# A nanobody against a Hoeflea Hpt domain-containing protein

The target was an Hpt domain-containing protein from Hoeflea: MASYTPNASASQELPQAALDRIAELRRLFIERSDANLLQIRKLLELREVSGGSREKDGELIKLAHSLAGASALFGFPAQGEAAFNAETLLRSPGYSEAEFARVFRDLIGRLSALN

The starting nanobody, numbered sequentially like the target, was: DVQLVESGGGLVQAGGSLRVSCAASGRTFSKYNMGWFRQAPGKEREFVAAISRKYGLTYYADSVKGRFTISRDSAKNTVYLQMNSLKPEDTAVYYCAAIPPILLLKDLKDDDVDYWGQGTQVTVSS

Every structure and outcome here was predicted by computer, and none was measured.

## CDR2 and the target's helices

We began with proline in place of the binder's Leu57, and the variant ranked far lower than the start. Leucine had rested against the target's Arg41, Leu44 and Glu45; with proline, no reliable binding arrangement emerged. Proline offers less hydrophobic surface and constrains the backbone, and either could have mattered.

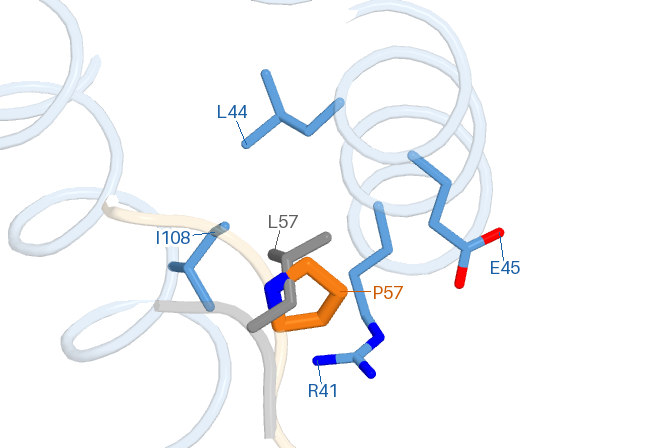
Proline in place of Leu57, overlaid on the earlier pose, with the old side chain gray, the new one orange and target residues Arg41, Leu44 and Glu45 blue. Throughout, dashed lines are the polar contacts of just the one model drawn; the discussion ignores those that don't recur across predictions.

Next came arginine in place of Ser52 and tryptophan in place of Tyr55. This pair also ranked far lower, with no trustworthy placement. Serine had hydrogen-bonded to the target's Glu48, while tyrosine had nestled among its Leu44, Arg47, Glu48, Phe100 and Ala101. Larger side chains may have crowded this patch, though neither swap was tested alone.

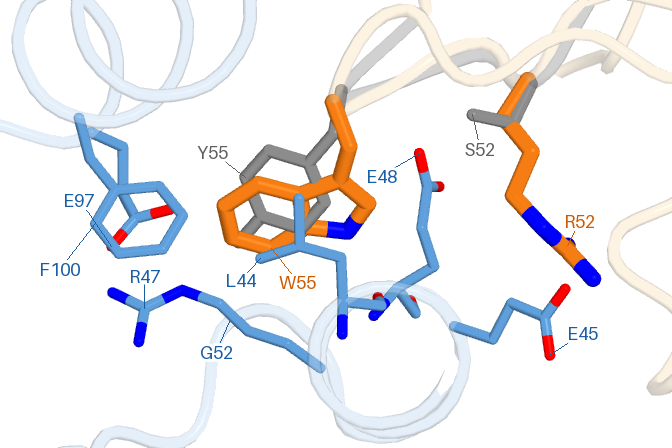
Tryptophan at 55 and arginine at 52, overlaid on the earlier pose near target Leu44, Arg47 and Glu48.

Histidine in place of Ser52, with tyrosines in place of Leu57 and Thr58, likewise ranked far below the start. The original residues had engaged the target from Arg41 to Glu48, with Thr58 making a backbone hydrogen bond to Arg41. The new complex was too uncertain to interpret, but added bulk was again a plausible cause.

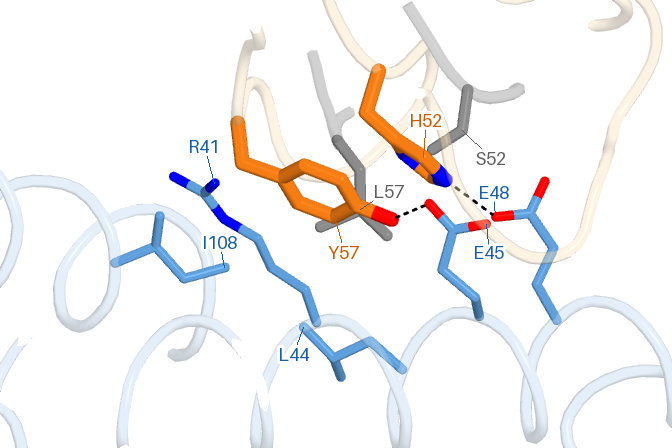
Tyrosine at 57 and histidine at 52, with target Arg41, Leu44, Glu45 and Glu48.

## The loops around the target's Glu48 and Val49

Over in CDR3, glycine in place of Ile102 ranked higher. Both residues only grazed the target's Val49, and the gains appeared elsewhere. The binder's Arg53 and Lys54 picked up backbone hydrogen bonds to the target's Glu48 and Arg105, respectively, and its Leu104 settled against Glu45. Perhaps glycine let the loops seat differently. This became the best design so far.

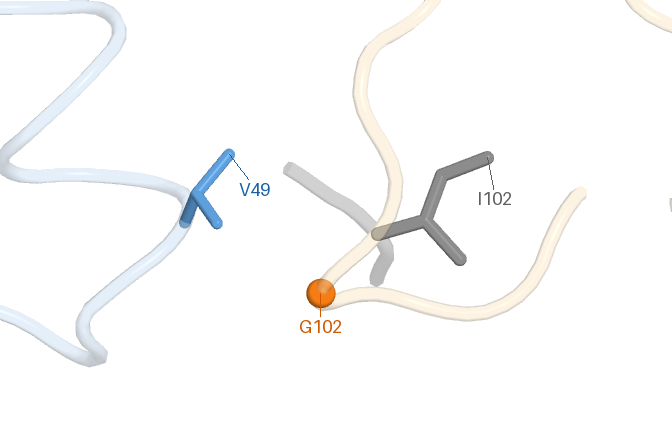
Glycine in place of Ile102 near target Val49, with the old binder laid onto the new pose.

On that background came phenylalanine in place of Lys54, proline in place of Gly102 and isoleucine in place of Leu103. The variant ranked far lower and had no convincing position on the target. Lys54 had made backbone hydrogen bonds to the target's Glu48 and Arg105, whereas the other two had merely brushed Val49. Losing a positive charge beside a glutamate, or stiffening CDR3, might have been responsible.

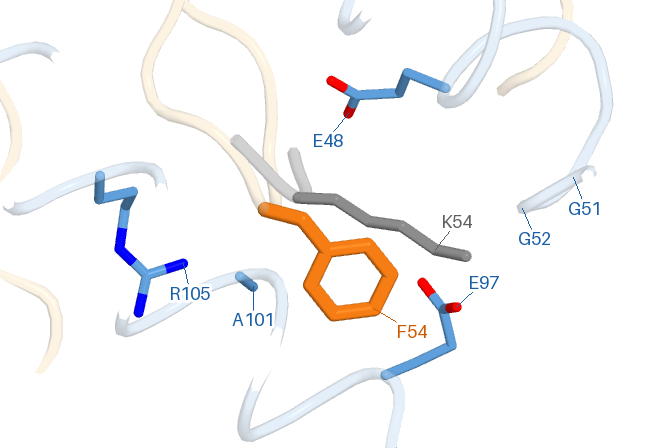
Phenylalanine in place of Lys54, overlaid on the earlier pose near target Glu48, Gly51 and Arg105.

What about aspartate in place of Asn33, in CDR1, together with isoleucine in place of Leu104? That ranked far lower too. Isoleucine kept leucine's contacts with the target's Glu45 and Val49. Asparagine, however, had scarcely reached the target's Glu48, and aspartate put a negative charge close to it. Repulsion was the natural suspect, although the paired swaps left that unproven.

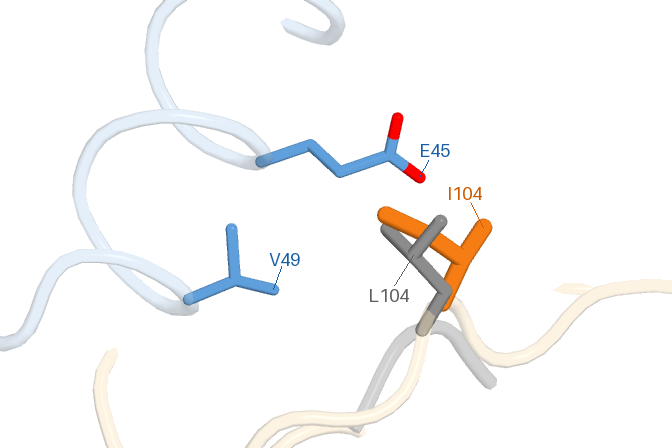
Isoleucine in place of Leu104, with target Glu45 and Val49.

Another variant combined methionine in place of Tyr55, valine in place of Leu57 and methionine in place of Leu104. It fell far down the ranking, without a dependable model of the complex. Tyrosine had hydrogen-bonded to the target's Arg47 and Glu97, and both leucines had lain against Glu45. All the replacements were hydrophobic, which suggested that greasiness alone was insufficient here.

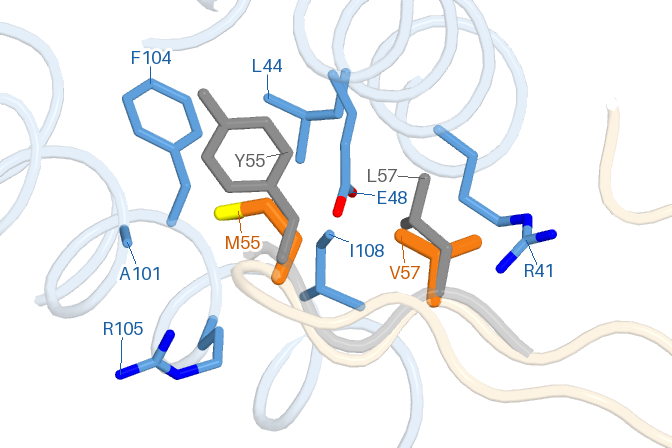
Methionine at 55 and valine at 57, overlaid on the earlier pose near target Arg41, Leu44 and Glu48.

With asparagine in place of Lys54, methionine in place of Tyr55 and serine in place of Gly56, the design again ranked far lower, and its docking was unresolved. Gly56 had only skimmed the target's Arg105, but its two neighbors had both pressed against Glu48. Removing their charge and aromatic ring together may have undermined the loop's fit.

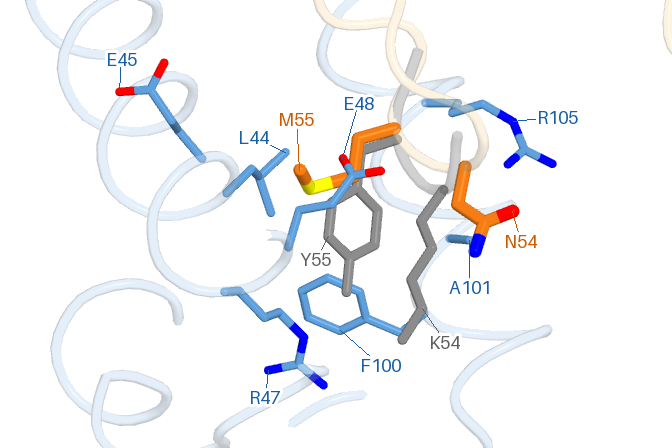
Methionine at 55 and asparagine at 54, overlaid on the earlier pose near target Arg47, Glu48 and Arg105.

Then came arginine in place of Lys54, arginine in place of Leu103 and tyrosine in place of Leu104. This combination ranked higher and became the best design so far. Arg54 kept lysine's contacts and also reached the target's Gly51, hydrogen-bonding to its backbone, while the binder's Ser52 drew against Glu48. Tyr104 covered the target's Glu45 and Val49 as leucine had, and position 103 still hardly met Val49. The added contacts offered an explanation, but the gain belonged to the swaps as a group.

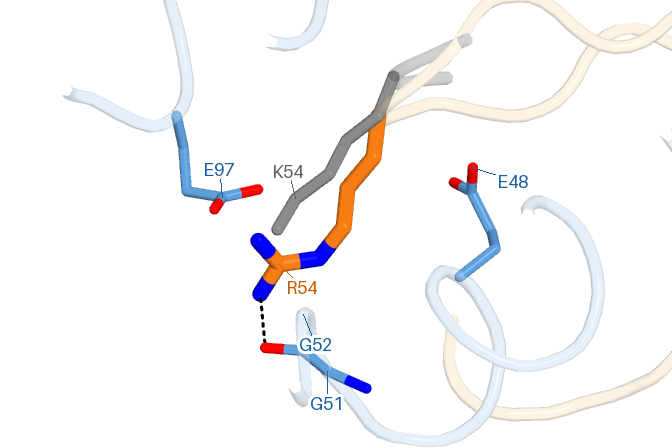
Arginine in place of Lys54, with target Glu48, Gly51, Gly52 and Glu97.

Putting leucine back in place of Arg103, with nothing else changed, ranked far lower. So arginine mattered in this design, yet the contacts did not show why: either side chain just grazed the target's Val49. Longer-range attraction to the target's glutamates was one possibility.

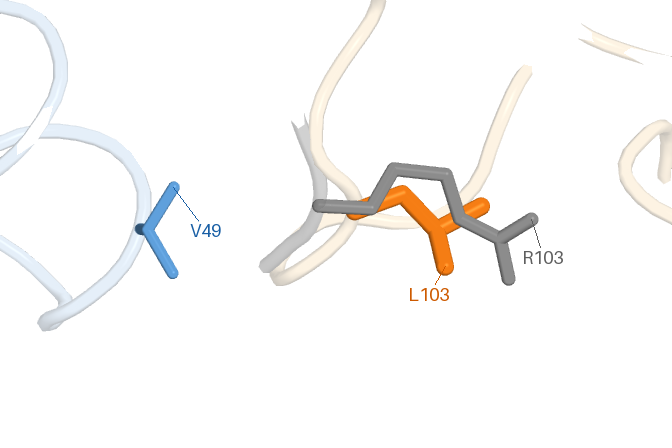
Leucine in place of Arg103, with target Val49.

## The target surface from Arg41 to Arg105

Phenylalanine in place of the binder's Tyr55 removed only a hydroxyl group, and the variant ranked far lower. The ring still sat against the target's Leu44, Glu48, Phe100 and Ala101, but the hydrogen bonds to Arg47 and Glu97 disappeared, along with the backbone bond to Glu48. Nearby, the binder's Arg54 let go of Gly51, and Ser52 lost its packing against Glu48. The hydroxyl seemed to help position the whole loop.

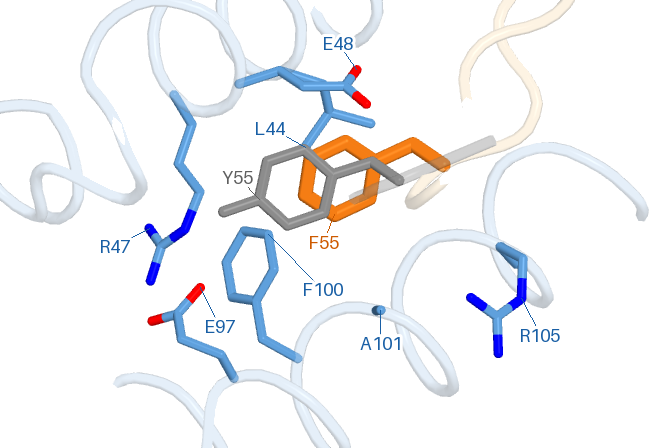
Phenylalanine in place of Tyr55, with target Leu44, Arg47, Glu48, Glu97 and Phe100.

Tryptophan in place of Gly56, paired with lysine in place of Gly102, ranked higher. Where the glycines had made only glancing contact, Trp56 now leaned on the target's Arg105, and Lys102 lay against its Val49 and Gly51. The binder's Leu57 also gained contact with Arg41. An aromatic face suits arginine's flat, charged tip, and lysine's long stem can cover nonpolar surface, so either swap could have helped. Notice that Tyr55 lost its hydrogen bond to the target's Glu97, which was apparently dispensable here. Both swaps were carried forward.

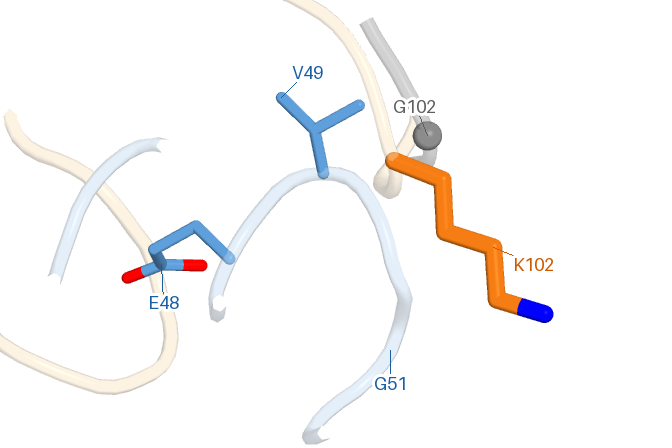
Lysine in place of Gly102, with target Glu48, Val49 and Gly51.

Arginine in place of Leu57 and tyrosine in place of Lys102 ranked far lower than that design, yielding no credible complex. Leucine had sat beside the target's Arg41 and Leu44, where a positive charge might have been unwelcome. Disturbing lysine's fit against Val49 and Gly51 could also have contributed.

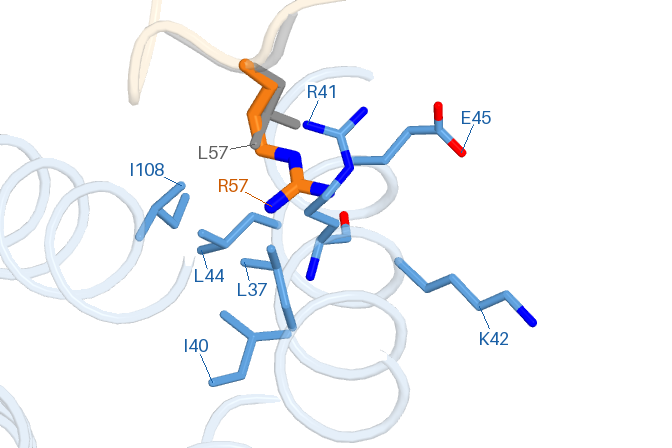
Arginine in place of Leu57, overlaid on the earlier pose near target Arg41, Leu44 and Glu45.

On its own, glycine in place of Leu57 sent the design far lower and left its placement uncertain. Glycine had no side chain to lay across the target's Arg41, Leu44 and Glu45. Taken with the proline result, this suggested that leucine's packing mattered, though both swaps also altered backbone flexibility.

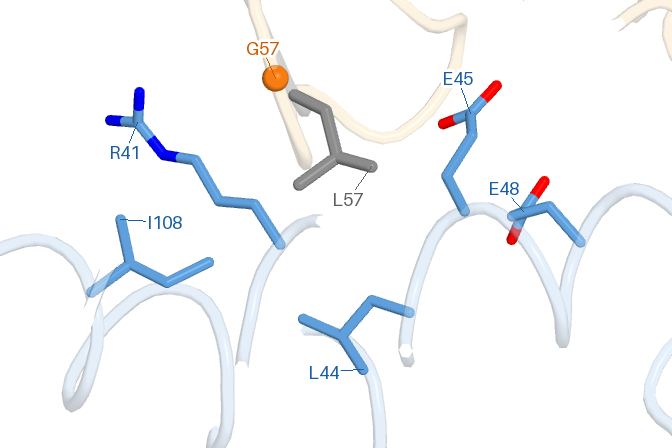
Glycine in place of Leu57, with target Arg41, Leu44 and Glu45.

A variant carrying histidine in place of Arg53 and tyrosines in place of Arg54 and Leu57 ranked far lower, with no reliable fit. Arg53 had been at the fringe of the interface, but Arg54 had held the target's Glu48 and Gly51, and Leu57 had covered Leu44 and its neighbors. Lost positive charge and bulky rings were both possible causes.

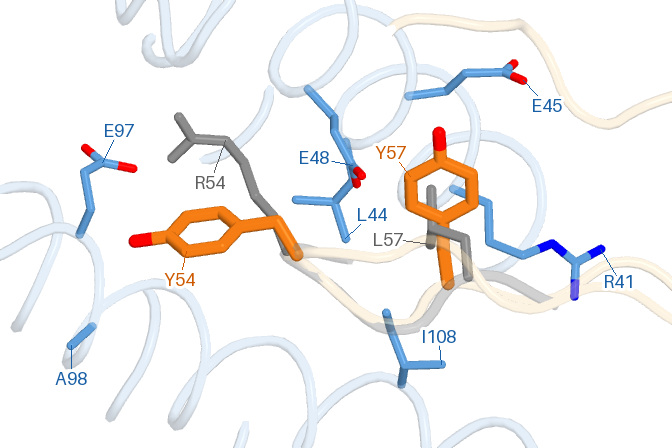
Tyrosines in place of Arg54 and Leu57, with target Arg41, Leu44, Glu45 and Glu48.

## The whole interface

The best design overall carried Arg54, Trp56, Lys102, Arg103 and Tyr104. It ranked far higher than the start, and its interface was predicted with confidence.

Its sequence was: DVQLVESGGGLVQAGGSLRVSCAASGRTFSKYNMGWFRQAPGKEREFVAAISRRYWLTYYADSVKGRFTISRDSAKNTVYLQMNSLKPEDTAVYYCAAIPPKRYLKDLKDDDVDYWGQGTQVTVSS

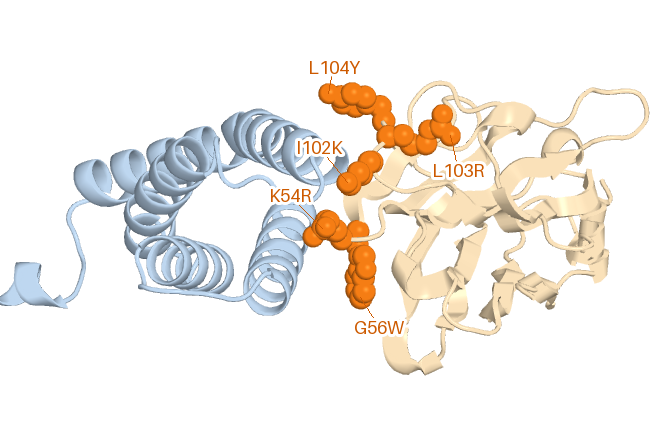
The whole final complex, with the target pale blue, the binder pale orange and side chains that differ from the start as orange spheres.

So what did this target want from a binder? The predictions favored a CDR2 built around tyrosine at 55, with both ring and hydroxyl, and leucine at 57 against the target's Arg41, Leu44 and Glu45. Around them, the binder's small Ser52 hydrogen-bonded to Glu48, Thr58 made a backbone bond to Arg41, and Tyr59 bonded to Glu45.

They also favored arginine at 103 and, as parts of combined swaps, long positive side chains at 54 and 102 and aromatic ones at 56 and 104. They argued most directly against removing the hydroxyl at 55, putting glycine or proline at 57, or returning 103 to leucine. Bulk at 52, an uncharged residue at 54 and a negative charge near the target's Glu48 also looked worth avoiding, though each was only tried alongside other swaps.